Mutating a helical minibinder against ribonuclease VapC

This site on the bacterial ribonuclease VapC posed a problem of mixed chemistry: a largely helical surface with aromatic and aliphatic side chains set among both arginines and glutamates. A binder had to cover the greasy parts while accommodating charges of either sign. All structures and binding effects here were computed, not measured in a laboratory.

Target sequence: MILVDSSGWIEYLVNGPHARRFARYLEGREPLLISAIEVYEVYKVIRRDLSEERAVEAVSALRRATIAPVDESLALEAADVSLAHGLAMADSLVYATARQHRAKLVTADADFEGLPEAIVVR

Starting binder, 66 residues: MPIIFEILLILAPSKNPKTRAWVVEELRDMADEAERRGDHEDAAAYRRALARAQARYRRDEERERQ

Backbone model:
Amino acid sequence: MILVDSSGWIEYLVNGPHARRFARYLEGREPLLISAIEVYEVYKVIRRDLSEERAVEAVSALRRATIAPVDESLALEAADVSLAHGLAMADSLVYATARQHRAKLVTADADFEGLPEAIVVR
Amino acid sequence: MPIIFEILLILAPSKNPKTRAWVVEELRDMADEAERRGDHEDAAAYRRALARAQARYRRDEERERQ
């Protein structure tokens, strides 16, 4: 199971400099885990660039993957992760989500370099 | 059918040239990979979507020149 973080989804959606690298993971056979943070970012990007109708369709498509909500258990673990590794709130929520589901985190963010189960795309 | 194929179909109506180029590139790559796997049904679906996107973009380019 793979969680591509918001940076990876945004790169893919807007054809950013790393879009091809993230395509390898997003178009792969590994089941996708999607956090509420990614749902927020995918909806926002598509609503901005195309329309609300297209953004709703995209979120509907994401429901075919595993969607992870933000609950109290996740919030507490994310806070611990933030303090232990100096991660910002959104990054700590995403990393904690990956940990709770035993997923590999795939990211462009160097802040995750060296963390267990994190793949930093260069 | 992968989630990402549906996402590419959602992006296809974009007026952004960078997004259009990406949609064409990815549908072509997905079709080529499905062909290499021997997954001819998937390859055909990706190639149909590719052809529809390219036809749309050619029509839009023609209108913009007039």
């Amino acid at each position: 199971m793979i969680l591509v973080d918001s940076s990876g989804w945004i790169e893919y959606l807007v054809n950013g400099p790393h879009a091809r690298r993230f395509a390898r993971y997003l178009e792969g056979r590994e089941p996708l885990l999607i956090s509420a943070i990614e749902v927020y970012e995918v909806y926002k990007v598509i609503r901005r660039d195309l329309s609300e109708e297209r953004a709703v369709e995209a979120v509907s498509a994401l429901r075919r993957a595993t969607i992870a909500p933000v609950d109290e258990s996740l919030a507490l673990e994310a806070a611990d992760v933030s303090l232990a590794h100096g991660l910002a709130m959104a990054d700590s929520l995403v990393y904690a989500t990956a940990r709770q589901h035993r997923a590999k985190l795939v990211t462009a963010d160097a802040d995750f370099e060296g963390l267990p189960e994190a793949i930093v795309v260069r | 059918m992968p989630i990402i194929f549906e996402i590419l179909l959602i992006l296809a109506p974009s007026k952004n040239p960078k997004t259009r180029a990406w949609v064409v590139e990815e549908l072509r790559d997905m079709a080529d990979e499905a062909e290499r796997r021997g997954d001819h049904e998937d390859a055909a679906a990706y190639r149909r979507a590719l052809a529809r996107a390219q036809a749309r973009y050619r029509r839009d380019e023609e209108r913009e020149r007039q």

The binder met the target mainly through its first two helices. Each mutant was made from, and compared with, the best design up to that point, called the working design.

1. E26D shortened a glutamate on binder helix 2 that formed a salt bridge with the target's Arg20 and lay near its Glu27. The mutation was predicted to impair binding severely, and no reliable complex emerged. The shorter acid may have reached Arg20 poorly while still being repelled by Glu27.

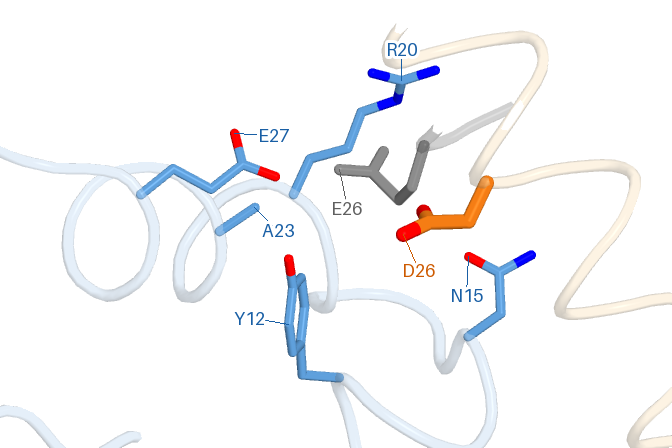
Binder mutation E26D near target Tyr12, Arg20 and Glu27, with the old side chain gray, the new one orange and target residues blue. Throughout, dashed lines are the polar contacts of just the one model drawn; the text counts only contacts that most of the models share.

2. E25S replaced a helix 2 glutamate that rested against the target's Arg20 in a salt bridge. Binding was predicted to improve, and this mutant became the working design. Ser25 hydrogen-bonded to the same arginine. Since binder Glu26 and Asp29 also paired with Arg20, a small neutral partner may have eased the crowding of negative charge.

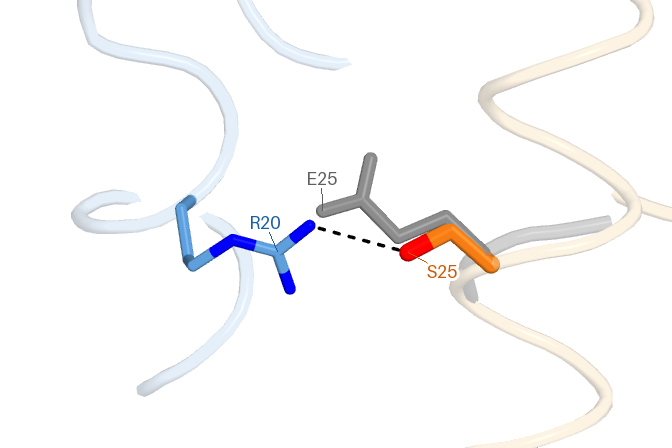
E25S beside target Arg20.

3. M30L altered a helix 2 methionine lying against the target's Glu27. Predicted binding was essentially unchanged, so methionine stayed. Leucine made the same contact, suggesting that either nonpolar side chain could serve.

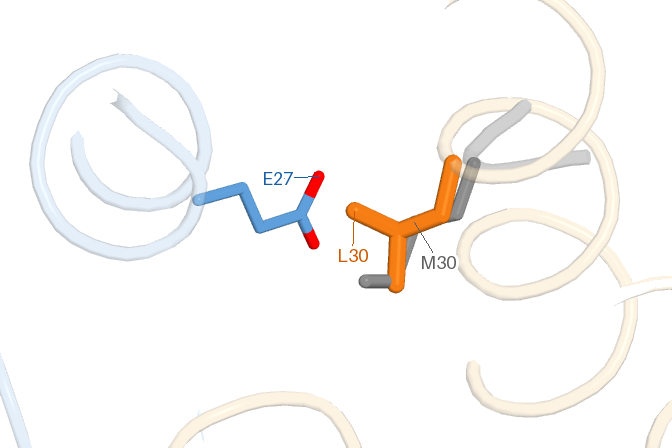
M30L beside target Glu27.

4. M1S changed the binder's first residue, whose backbone hydrogen-bonded to the target's Arg64. This was predicted to impair binding and was dropped. Ser1 lacked that bond and only grazed target Leu26 and Glu27. Serine has the same backbone groups, so the side chain probably influenced where the terminus settled.

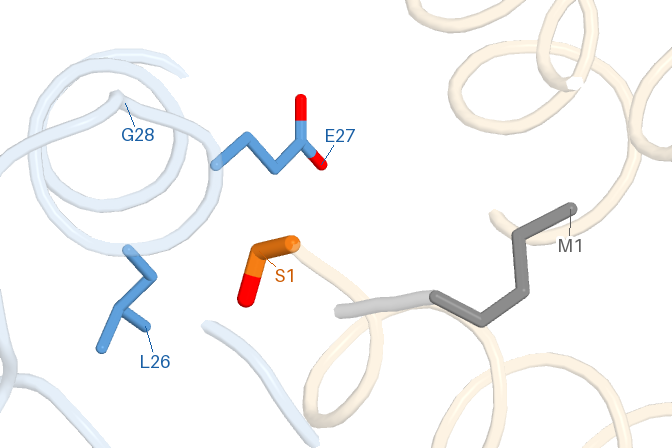
M1S near target Leu26, Glu27 and Gly28, with the old binder laid onto the new pose.

5. W22Y exchanged a helix 2 tryptophan that hydrogen-bonded to the backbone of target Tyr12 and nestled among Tyr12, Asn15, Ala19, Arg20 and Ala23. A large loss of binding was predicted, with no trustworthy placement of the binder. Tyrosine, though aromatic, probably could not reproduce both the indole's broad surface and the position of its NH donor.

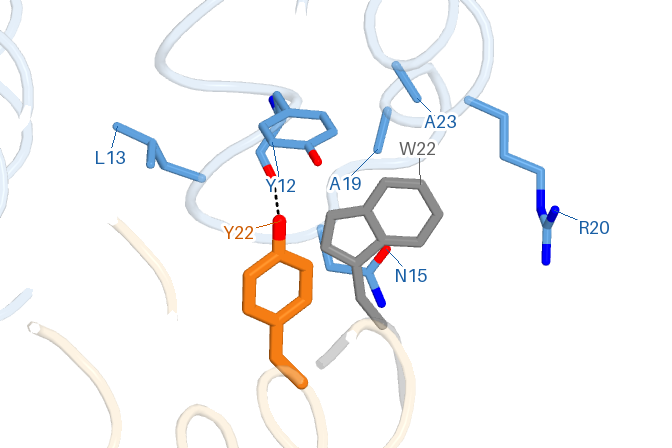
W22Y among target Tyr12, Asn15, Ala19, Arg20 and Ala23.

6. L11F put an aromatic ring in place of a helix 1 leucine touching the target's Leu13. It was predicted to impair binding sharply, and the docking became uncertain. The rigid ring may have been too bulky for a space that suited leucine.

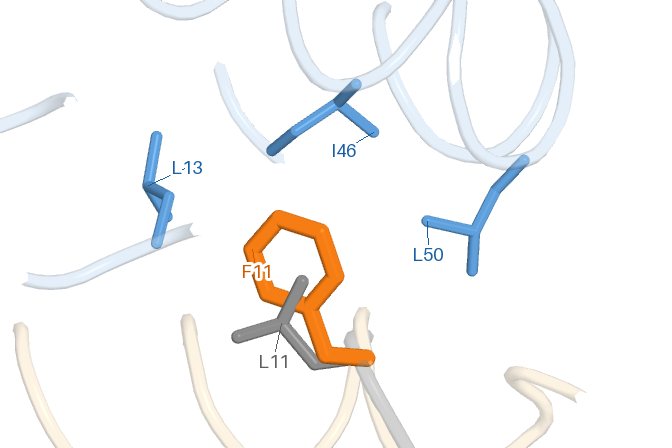
L11F near target Leu13, Ile46 and Leu50, with the mutant laid onto the earlier design's pose.

7. P13D replaced a helix 1 proline in only faint contact with the target's Leu50 and Arg54. The mutation was predicted to improve binding and joined E25S in the working design. Asp13 formed a salt bridge with Arg54, a likely source of the gain, although removing proline may also have helped the helix.

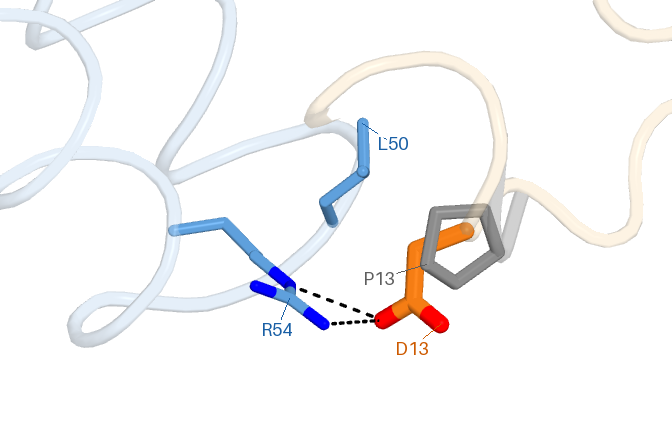
P13D beside target Leu50 and Arg54.

8. I10W enlarged a helix 1 isoleucine seated against the target's Arg54, Glu57 and Ala58. Binding was predicted to be greatly impaired, and no dependable pose remained. Alanine's small side chain lets a partner helix approach closely, and an indole probably could not fit in that gap.

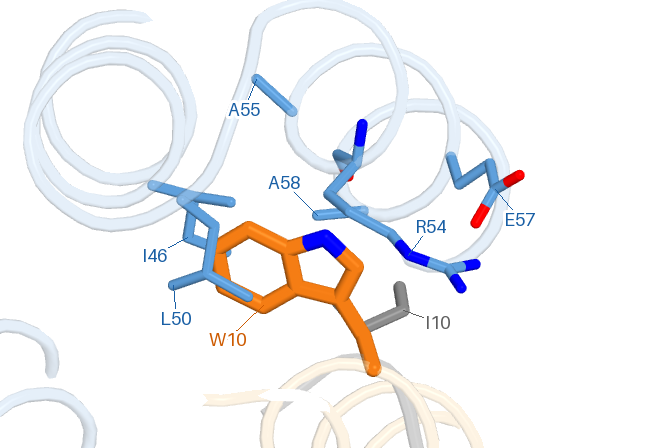
I10W near target Arg54, Glu57 and Ala58, with the mutant laid onto the earlier design's pose.

9. D39L swapped a binder loop aspartate that just brushed the target's Arg29. It made no appreciable difference to predicted binding and was not kept. Leu39 found no consistent partner, suggesting that this position lay outside the useful interface.

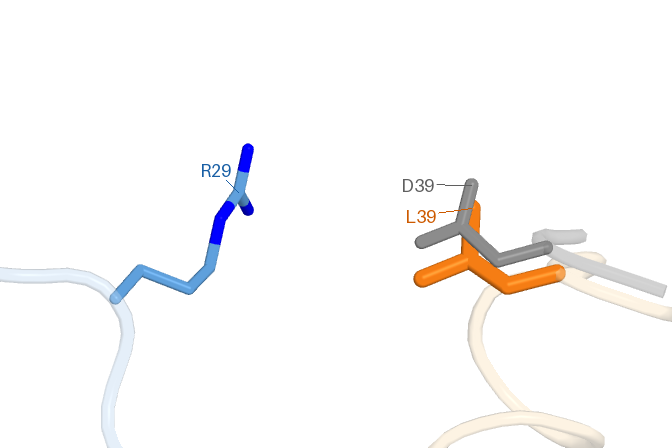
D39L near target Arg29.

10. E26R reversed the charge of binder Glu26, which paired with target Arg20 but also pressed against target Glu27. Improved binding was predicted, and the mutation was carried forward. Arg26 formed a salt bridge with Glu27, now with Arg20 as its like-charged neighbor. Binder Lys18 lost a backbone hydrogen bond to target Asn15, and Trp22 lost touch with Ala23. The trade may have paid because binder Ser25 and Asp29 already served Arg20, while Glu27 had lacked a positive partner.

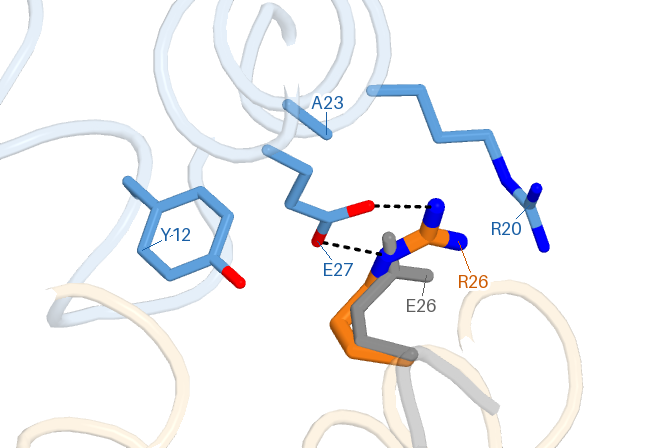
E26R with target Tyr12, Arg20, Ala23 and Glu27.

11. I3V trimmed a helix 1 isoleucine that leaned on the target's Leu62, Arg64 and Ala65. Predicted binding held about level, and isoleucine was retained. Valine reached the same residues, so the extra carbon seemed dispensable.

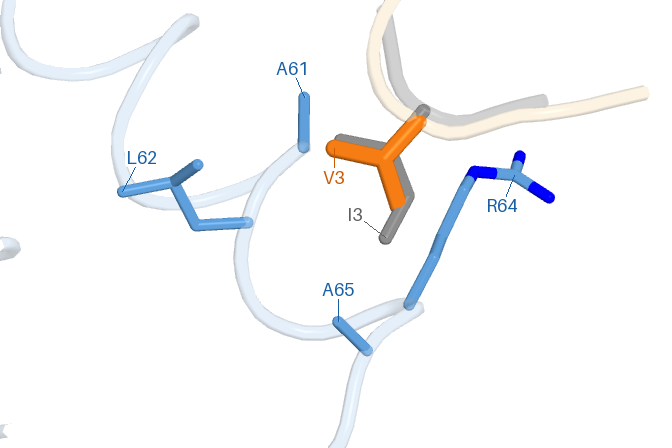
I3V against target Ala61, Leu62, Arg64 and Ala65.

12. W22Q substituted an amide for the binder tryptophan, still hydrogen-bonded to the target's Tyr12 backbone and touching Tyr12, Asn15, Ala19 and Arg20. This mutant was predicted to bind more weakly and was set aside. Gln22 kept the hydrogen bond but lay against Asn15 alone, and new contacts elsewhere did not compensate. Together with W22Y, this suggested that the site needed the indole's shape as well as a donor.

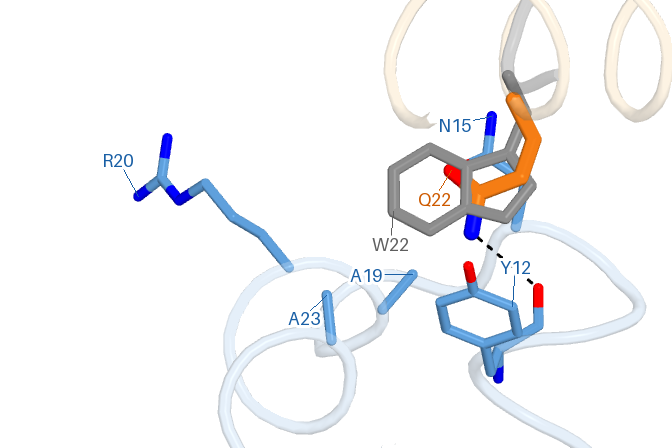
W22Q among target Tyr12, Asn15, Ala19, Arg20 and Ala23.

13. R37V removed a positive charge on binder helix 2 that sat close to the target's Arg29. The mutation was predicted to be about neutral for binding, so arginine remained. Val37 hardly reached Arg29, and the repulsion it relieved was probably weak at this edge of the site.

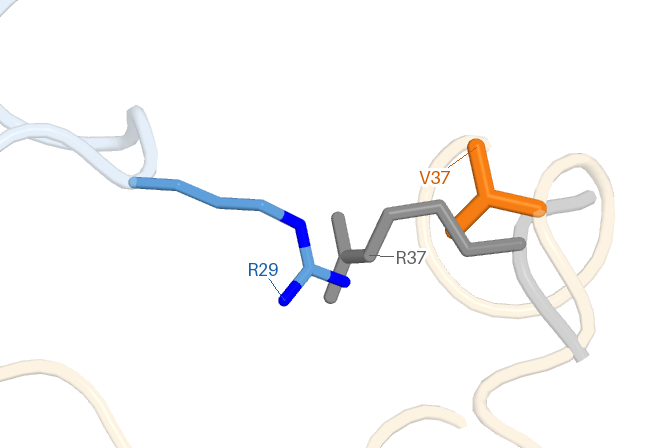
R37V near target Arg29.

14. R26N replaced the binder arginine that paired with target Glu27 and stood near Arg20. It was predicted to impair binding, and Arg26 stayed. Asn26 hydrogen-bonded to target Tyr12, Arg20 and Glu27, while binder Glu6 lost some contact with Arg64. Neutral hydrogen bonds apparently did not replace the salt bridge, and both asparagine and aspartate may have been too short for this position.

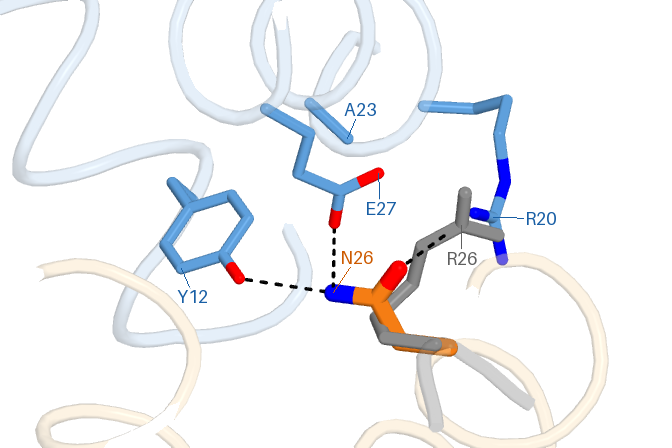
R26N with target Tyr12, Arg20, Ala23 and Glu27.

15. L11R introduced a charge where binder Leu11 met the target's Leu13. The prediction was for impaired binding, so leucine was kept. Arg11 still touched Leu13, hydrogen-bonded to its backbone and formed a salt bridge with target Asp49, while other contacts shifted. The added bonds did not explain the loss. Fitting a long, charged group into nonpolar surroundings may have cost more than they returned.

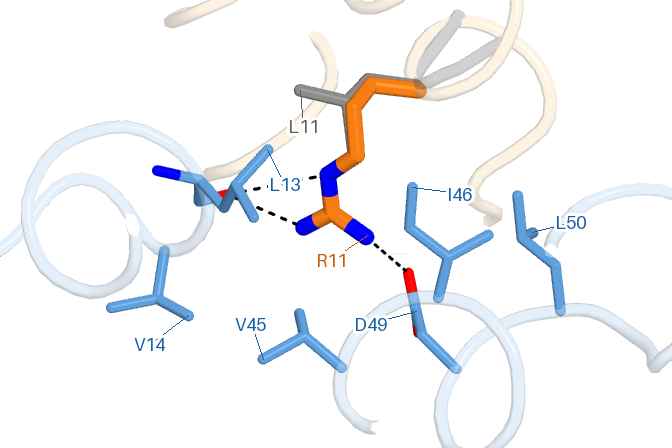
L11R near target Leu13, Ile46, Asp49 and Leu50.

16. I3Q placed a polar side chain where binder Ile3 contacted the target's Leu62, Arg64 and Ala65. This was predicted to impair binding and was not adopted. Gln3 hydrogen-bonded to the Arg64 backbone and still touched Arg64 and Ala65, but left Leu62. Since valine had preserved both that contact and predicted binding, nonpolar coverage of Leu62 probably mattered.

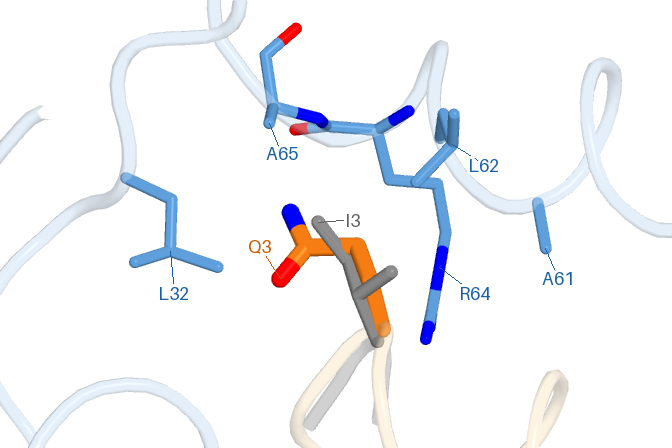
I3Q near target Ala61, Leu62, Arg64 and Ala65.

The best design was E25S+P13D+E26R. It was predicted to bind far better than the starting binder, with a confidently modelled interface.

Final sequence: MPIIFEILLILADSKNPKTRAWVVSRLRDMADEAERRGDHEDAAAYRRALARAQARYRRDEERERQ

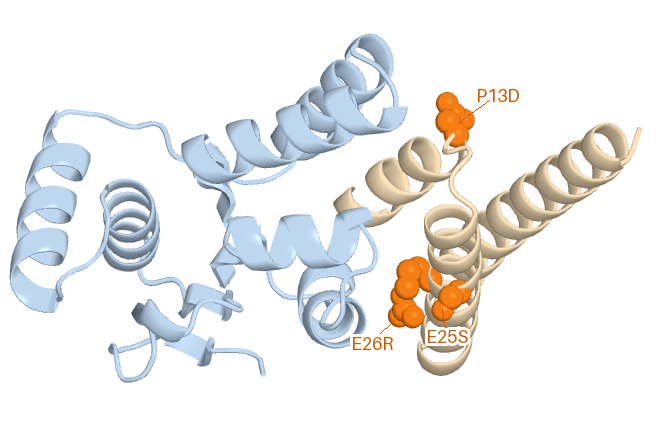
The final complex, with the target pale blue, the binder pale orange and side chains that differ from the start shown as orange spheres.

For this target, the predictions favored aliphatic side chains on binder helix 1: isoleucine or valine at position 3 against target Leu62, isoleucine at 10 against Ala58, and leucine at 11 against Leu13. On helix 2 they favored tryptophan at 22, covering target Tyr12 and bonding to its backbone, and at the terminus they preferred Met1 to serine. Binder Ile4, Ile7 and Leu8 added nonpolar contacts but were never varied.

Around that core, the predictions favored an acid at binder position 13 for target Arg54, serine at 25 for Arg20, and arginine at 26 for Glu27. The salt bridges from binder Glu6 to Arg64 and Asp29 to Arg20 persisted untested, while positions 30, 37 and 39 tolerated the substitutions tried. The changes to avoid were aromatic bulk at 10 or 11, smaller replacements for Trp22, short side chains at 26, and polar groups at 3 or 11, even when they made new hydrogen bonds.